User: The target is a PemK-like protein from Veillonellaceae.

Target sequence: MIGWYCIATFPYYDNQNNRNAFKRRPMLVIGQADTSDFVTLPISKVSYRENIDIEYDIAIQIADYPRMQSRSDSYVRTHKQTITHRADITRSVVNVKEEYSDLWLEILSKVEDFQRKLTNTGLE

Starting minibinder: MPDDRRSFDFMGELLDAPGSPGIGRIARRLADEIERYLRRHPGATPFARSLLRSHLRATRRIARRHQ

Predicted structure:
Amino acid sequence: MIGWYCIATFPYYDNQNNRNAFKRRPMLVIGQADTSDFVTLPISKVSYRENIDIEYDIAIQIADYPRMQSRSDSYVRTHKQTITHRADITRSVVNVKEEYSDLWLEILSKVEDFQRKLTNTGLE
Amino acid sequence: MPDDRRSFDFMGELLDAPGSPGIGRIARRLADEIERYLRRHPGATPFARSLLRSHLRATRRIARRHQ
């Protein structure tokens, strides 16, 4: 699973329509956490430009990465590491580590840079 | 009866609202969640433990600064 671009699906309550629904969360698996858990990075749009992190958000344009089958231009948010349980992953799309190795190496470099930042500054 | 499957964000809430009035409380809650994960997962990989410990240190620092 390491290196896979995946789709996770999470239940939520839709207050506007007063019903249960599901949220699609694209993500990249960057490592194993425990037997059934992965360390993942979210891949999503960023609605407000001021929320884009120029150091740690990596742009994923549809035309540059066709095998990812992205619905829109998006960002890999390398600083927003998450634990994701295996059972929440509903679809595996492409192995970025194997099919887009330069992108994979850039992502890992940013993850390491962010960890170094946490060690040096603690995010203020 | 808690849900066994829990995805959680290491610091996303802090990264989304760095100047929020309740940031110390948020940081303390996140530090507690990281500690709990490490305690409940003694078999966690070196990769995950390293990231979680770096985040734990940072969240604890923020929590202390805003007591």

Model: All structures and binding effects discussed here are computed, and none has been measured.

User: What happens with binder edits Phe8 to Asp and Thr45 to Ala? Phe8 packs against target Ile83 and pairs backbones with it, while Thr45 hydrogen-bonds to target Gln32 and Ala33.

Model: The predicted loss is large, and the binder cannot be placed reliably. A charge at a hydrophobic contact or the missing threonine hydroxyl could be responsible.

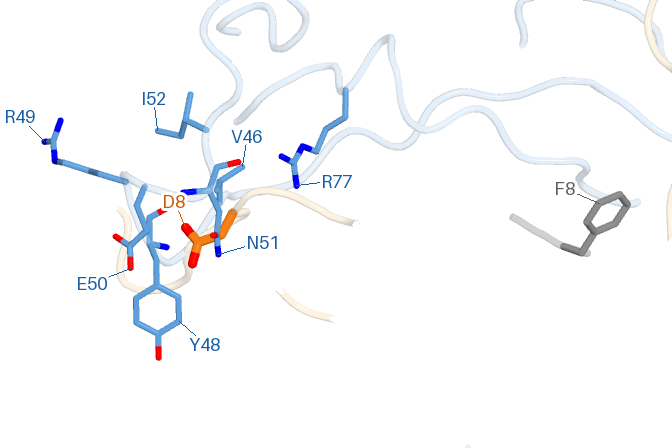
Phe8 to Asp, overlaid on the reference pose, with the old side chain gray, the new orange, and target residues including Tyr48, Arg49 and Arg77 blue. The close-ups each come from a single predicted structure, whose polar contacts are dashed; the text counts only contacts that most of the models share.

User: What about Phe10 to His and Met11 to Leu? Binder Phe10 lies along target Gln81 to Ile83, and Met11 touches target Leu118 and Leu123.

Model: Predicted binding is about the same. His10 has no lasting contact, Leu11 keeps only target Leu118, and the loop loses its backbone bonds to the target strand. The contacts don't explain this tolerance.

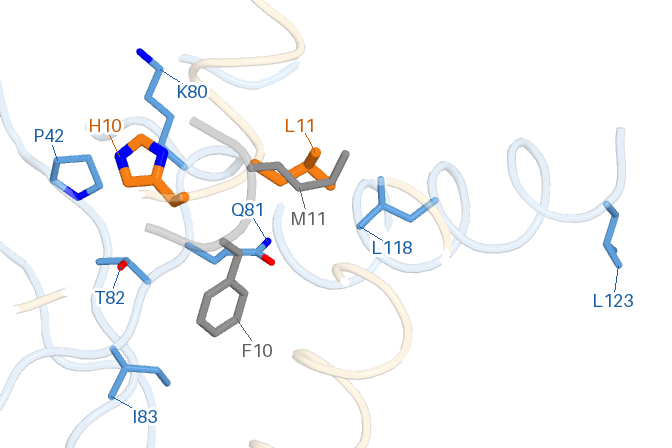
Phe10 to His and Met11 to Leu, with target Gln81, Thr82, Ile83, Leu118 and Leu123.

User: And Arg5 to Glu with Asp9 to Tyr, in the same loop? Arg5 rests on target His85 and Ala87, and Asp9 grazes target Gln81 and Thr82.

Model: Little change is predicted. Glu5 leaves the target, while Tyr9 hydrogen-bonds to target Arg25, perhaps offsetting bonds lost at binder Ser7 and Phe8.

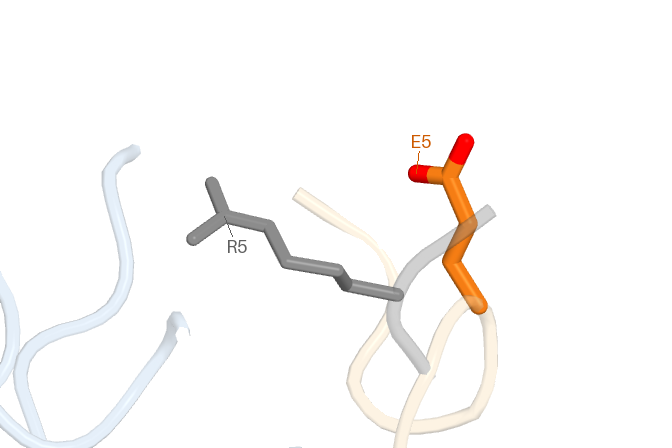
Arg5 to Glu, with the earlier binder overlaid on the variant's pose and no target residue nearby.

User: How do the loop edits Asp9 to Glu and Pro18 to Arg fare? Asp9 skims the target strand, and Pro18 has no regular partner.

Model: They bring a predicted gain, and this variant becomes the reference. Glu9 only brushes target Lys80 to Thr82, and Arg18 brushes target Leu123, against which binder Leu14 now packs. That packing may help, but neither edit can be credited alone.

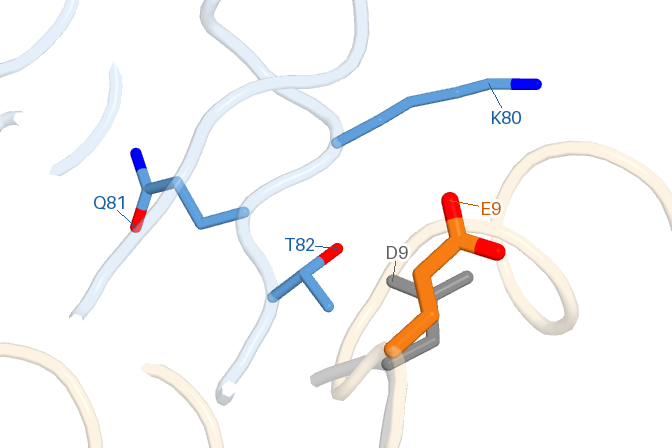
Asp9 to Glu, with target Lys80, Gln81 and Thr82.

User: What of Gly12 to Leu and Arg57 to Lys? Gly12, in the first helix, just reaches target Lys80, while Arg57, in the third, holds no contact.

Model: This variant is expected to be a much weaker binder. Leu12 presses on target Lys80, Lys57 grazes target Thr119, and binder Phe10 loses its hold on target Gln81 and Thr82. The leucine's bulk may displace the neighboring loop.

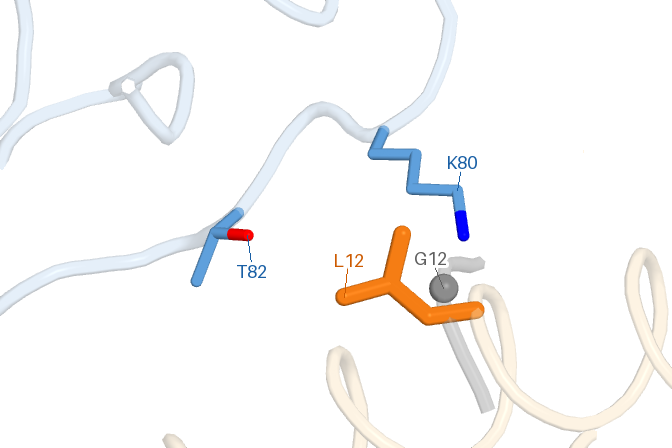
Gly12 to Leu, with target Lys80 and Thr82.

User: How about Arg6 to His and Ala48 to Phe? Arg6 touches target His85 and forms a salt bridge with target Asp88. Ala48, in the third helix, sits against target Ala33.

Model: The pair is predicted to destabilize the complex greatly. His6 loses the salt bridge, while Phe48 reaches target Ala33, Val39 and Ile83. The lost charge pair may matter, or the ring may crowd a space suited to alanine.

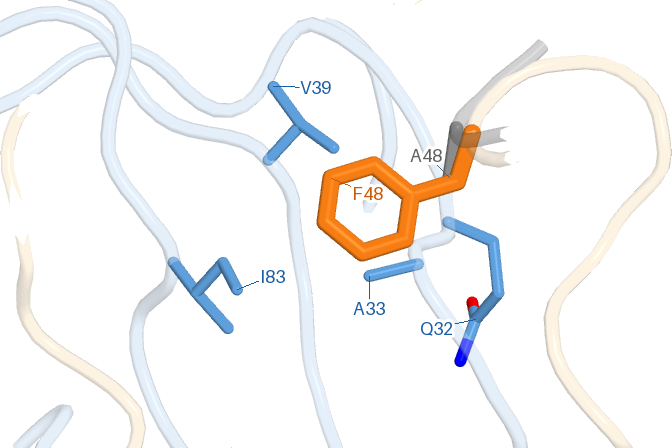
Ala48 to Phe, with target Gln32, Ala33, Val39 and Ile83.

User: And Tyr37 to Phe with Ser50 to Trp? Tyr37, in the second helix, packs against target Asp37 and Ile83 and hydrogen-bonds to that aspartate. Ser50 hydrogen-bonds to target Gln115.

Model: Predicted binding is weaker. Both new rings pack against the old partners without the hydrogen bonds, suggesting that those polar target side chains prefer hydroxyl groups.

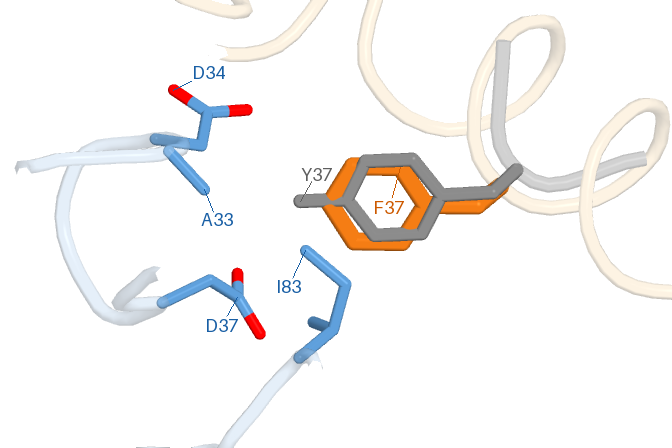
Tyr37 to Phe, with target Ala33, Asp34, Asp37 and Ile83.

User: What follows from Met1 to Asp and Thr59 to Leu? Neither old residue stays in contact with the target.

Model: These edits are predicted to stabilize the complex, and both join the reference. Neither new residue engages the target, but binder Arg61 gains a hydrogen bond to the backbone of target Leu118. Leucine favors helices more than threonine does and may steady the third helix, though its effect is not isolated.

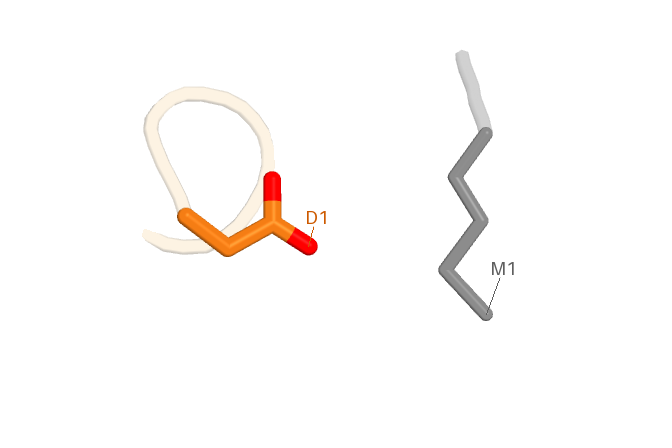
Met1 to Asp, with the earlier binder overlaid on the variant's pose and no target residue nearby.

User: What about Asp16 to Val and Leu51 to Phe? Asp16 forms a salt bridge with target Lys80, and Leu51 leans on target Gln115.

Model: By the model, this variant is far less likely to bind. Val16 loses the bridge. Phe51 adds contacts with target Val39, Gln81 and Val111, but binder Ser50 loses its bonds to target Gln115. The extra packing apparently cannot repay the polar losses.

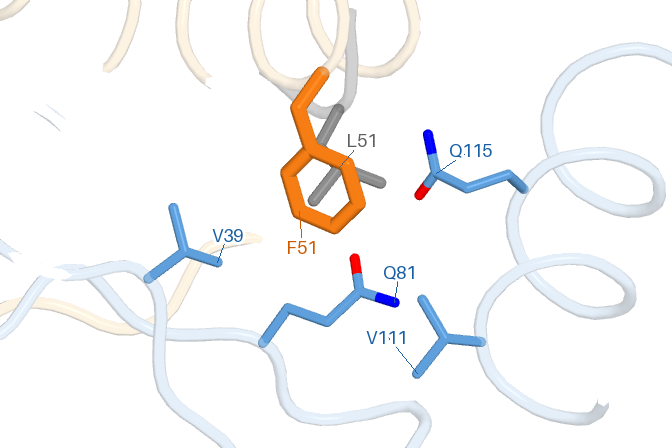
Leu51 to Phe, with target Val39, Gln81, Val111 and Gln115.

User: And Leu15 to Asn with Arg65 to Glu? Leu15, in the first helix, packs against target His79, and Arg65 grazes target Leu123.

Model: A large loss is predicted. Asn15 makes only glancing contacts, and Glu65 none that last. Asparagine is probably too polar for this patch, although the charge reversal may also contribute.

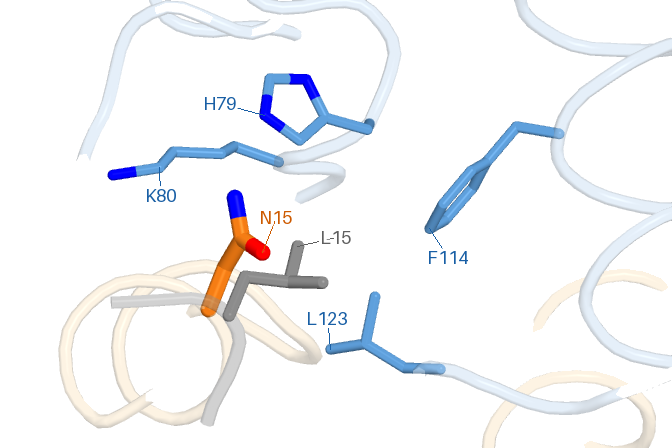
Leu15 to Asn, with target His79, Lys80, Phe114 and Leu123.

User: How does Tyr37 to Phe fare with Phe47 to Pro? Tyr37 bonds to target Asp37, and Phe47 covers target Ile30, Gly31 and Val39.

Model: Predicted binding is far weaker, with no dependable pose. Proline removes the aromatic cover and may disturb the start of the third helix, on top of the lost tyrosine hydroxyl.

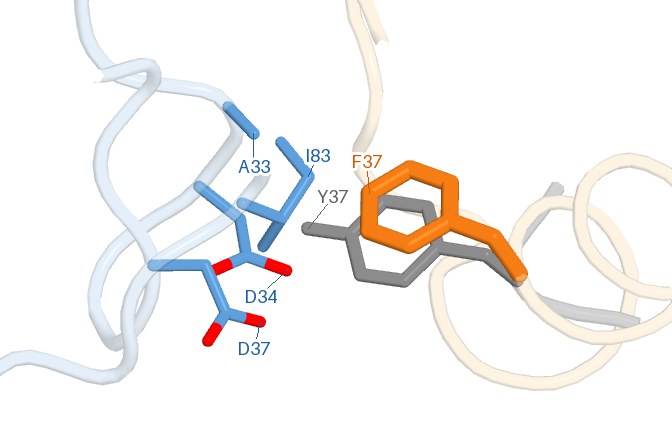
Tyr37 to Phe, with target Ala33, Asp34, Asp37 and Ile83.

User: What of Leu15 to Ile and Ala58 to Ile? The old residues touch target His79 and Leu118, respectively.

Model: A much weaker binder is expected. Both contacts persist and Ile15 adds target Phe114, but binder Arg61 loses its bond to target Leu118. Beta-branched side chains may fit these helical positions poorly, though the contacts hardly explain so large an effect.

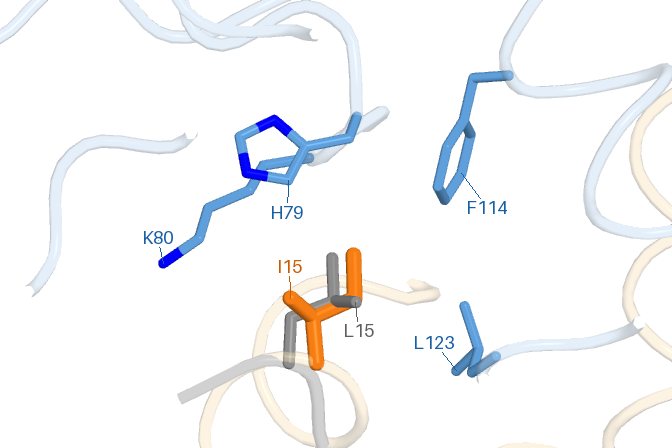
Leu15 to Ile, with target His79, Lys80, Phe114 and Leu123.

User: And Ser7 to Leu with Glu9 to Tyr? Ser7 touches target Phe10 and hydrogen-bonds to target His85 and Asp88, while Glu9 rests on target Thr82.

Model: The result is a predicted loss. Leu7 packs against target Phe10, Arg25, Met27 and Thr82, and Tyr9 against target Pro42, Lys80 and Thr82. Hydrogen bonds vanish at binder positions 7, 8 and 50, which together may outweigh the added packing.

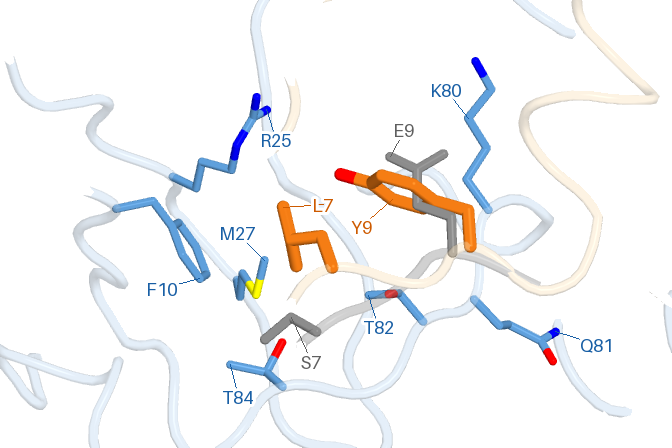
Ser7 to Leu and Glu9 to Tyr, with target Phe10, Arg25, Met27, Lys80 and Thr82.

User: What about His41 to Arg and Arg57 to Lys? His41, in a loop, hydrogen-bonds to target Asp34, and Arg57 brushes target Thr119.

Model: Predicted binding is essentially unchanged, so the reference stays. Arg41 forms salt bridges with target Asp34 and Asp37, perhaps repaying only the cost of shedding water. Lys57 keeps the light contact, and its tolerance here points to Gly12 to Leu as the likelier cause of that earlier loss.

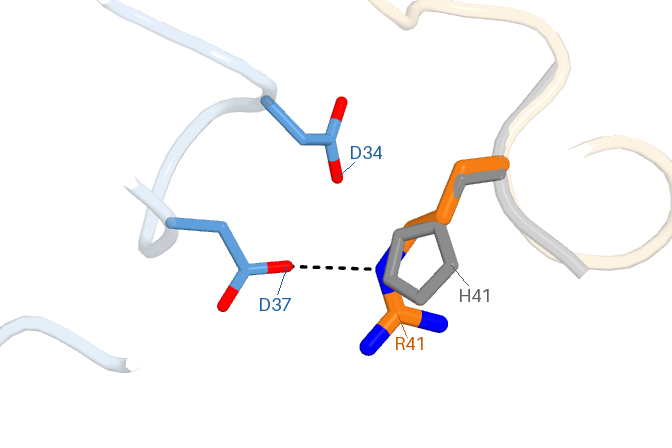
His41 to Arg, with target Asp34 and Asp37.

User: How about Ala48 to Lys and His55 to Arg? Ala48 meets target Ala33, and His55 lies against target Phe114 and Leu118.

Model: The model makes binding far less likely and settles on no clear pose. Long, charged side chains probably fit badly where the third helix meets these nonpolar residues.

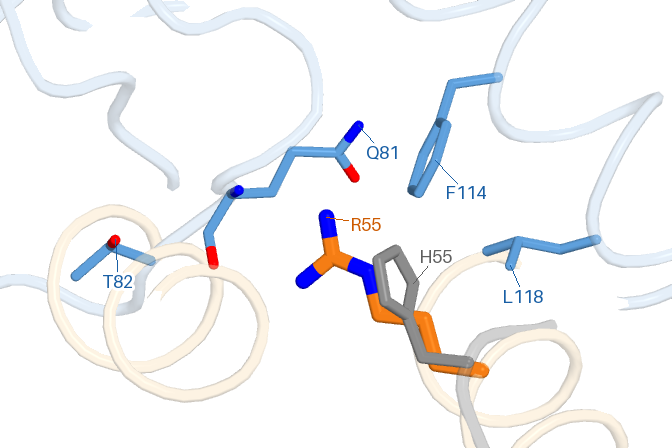
His55 to Arg, overlaid on the reference pose, with target Gln81, Thr82, Phe114 and Leu118.

User: And Leu15 to Pro with Leu51 to Ala? These leucines contact target His79 and Gln115, respectively.

Model: They are predicted to destabilize the complex severely, leaving its geometry uncertain. Proline may break the first helix, while alanine probably leaves a gap beneath the third.

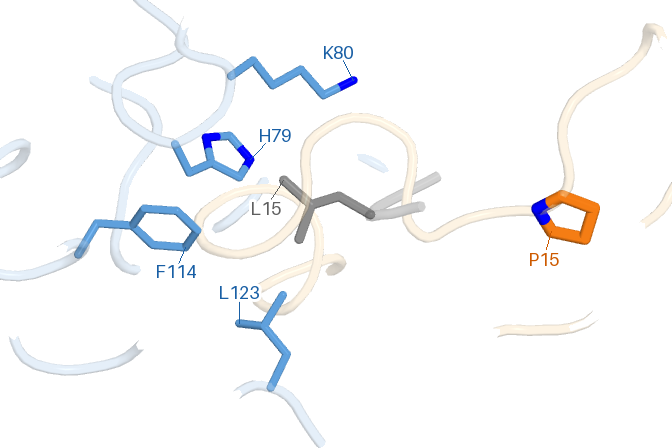
Leu15 to Pro, overlaid on the reference pose, with target His79, Lys80, Phe114 and Leu123.

User: What happens with Arg5 to Phe and Tyr37 to Phe? Arg5 touches target His85, and Tyr37 bonds to target Asp37.

Model: There is a large predicted loss. Both rings keep the old packing, but the bond to target Asp37 is gone. Every variant with Phe37 fares worse, suggesting that the hydroxyl matters, although that edit never appears alone.

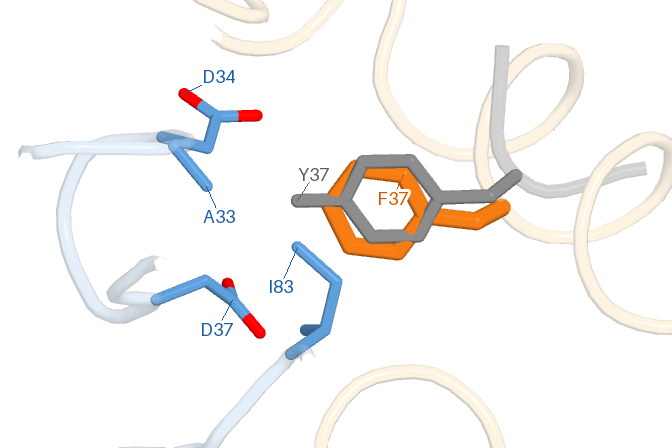
Tyr37 to Phe, with target Ala33, Asp34, Asp37 and Ile83.

User: What of Phe47 to Pro with Leu51 to Tyr? Phe47 covers target Ile30, Gly31 and Val39, and Leu51 meets target Gln115.

Model: This is expected to be a far weaker binder, with no trustworthy placement. Both variants with Pro47 behave this way, which implicates the proline, though Tyr51 may also be too bulky.

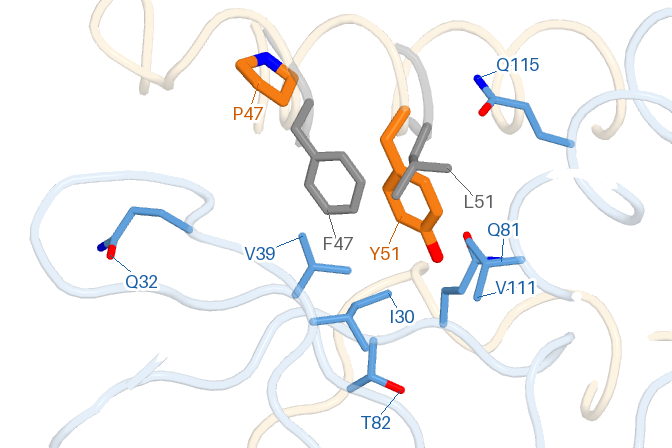
Leu51 to Tyr and Phe47 to Pro, overlaid on the reference pose, with target Ile30, Val39, Gln81, Val111 and Gln115.

User: And Phe8 to Ile with Ala44 to Phe? Phe8 packs and pairs backbones with target Ile83, while loop residue Ala44 skims target Ala33 and Asp34.

Model: Predicted binding is much weaker. Ile8 comes away from the target, Phe44 packs against target Ala33, Asp34 and Ile83, and binder Tyr37 loses its hydrogen bond. The new ring may intrude where binder positions 8 and 37 normally sit.

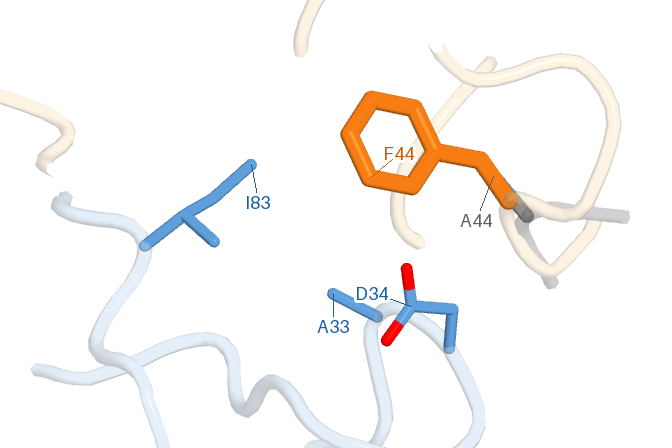
Ala44 to Phe, with target Ala33, Asp34 and Ile83.

User: Which design is best overall?

Model: It is the reference carrying Met1 to Asp, Asp9 to Glu, Pro18 to Arg and Thr59 to Leu. Its interface is modelled with confidence, and its predicted binding is far stronger than the starting design's.

Final sequence: DPDDRRSFEFMGELLDARGSPGIGRIARRLADEIERYLRRHPGATPFARSLLRSHLRALRRIARRHQ

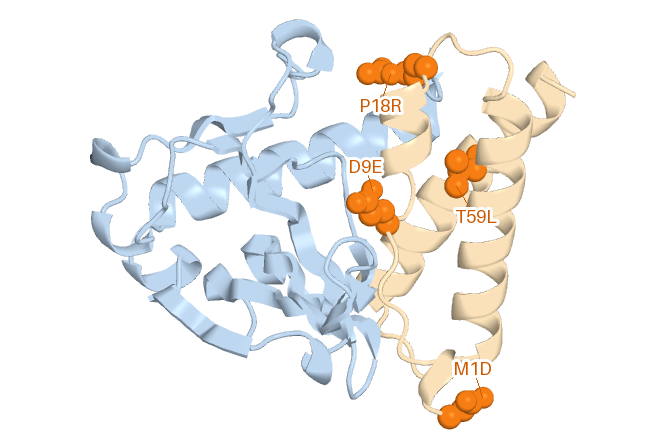
The final complex, with the target pale blue, the binder pale orange and side chains that differ from the start as orange spheres.

User: What does this target want from a binder?

Model: The predictions favor keeping the central contacts and editing around them, since the gains come from positions with little or no target contact. All edits come in pairs, so preferences at single positions are inferences.

For packing, they favor binder Phe8 on target Ile83, Phe47 over target Ile30 and Val39, and leucines at binder positions 15 and 51, against target His79 and Gln115. For polar contacts, they favor hydroxyls on binder Ser7, Tyr37, Thr45 and Ser50, facing target Asp88, Asp37, Gln32 and Gln115 respectively, and an acidic binder residue 16 opposite target Lys80. Binder positions 10, 11 and 41 tolerate the replacements tried.

The predictions disfavor bulk at binder positions 12, 44, 48 and 58, proline in the contacting helices, charges against nonpolar patches, and trading hydrogen bonds for larger hydrophobic side chains.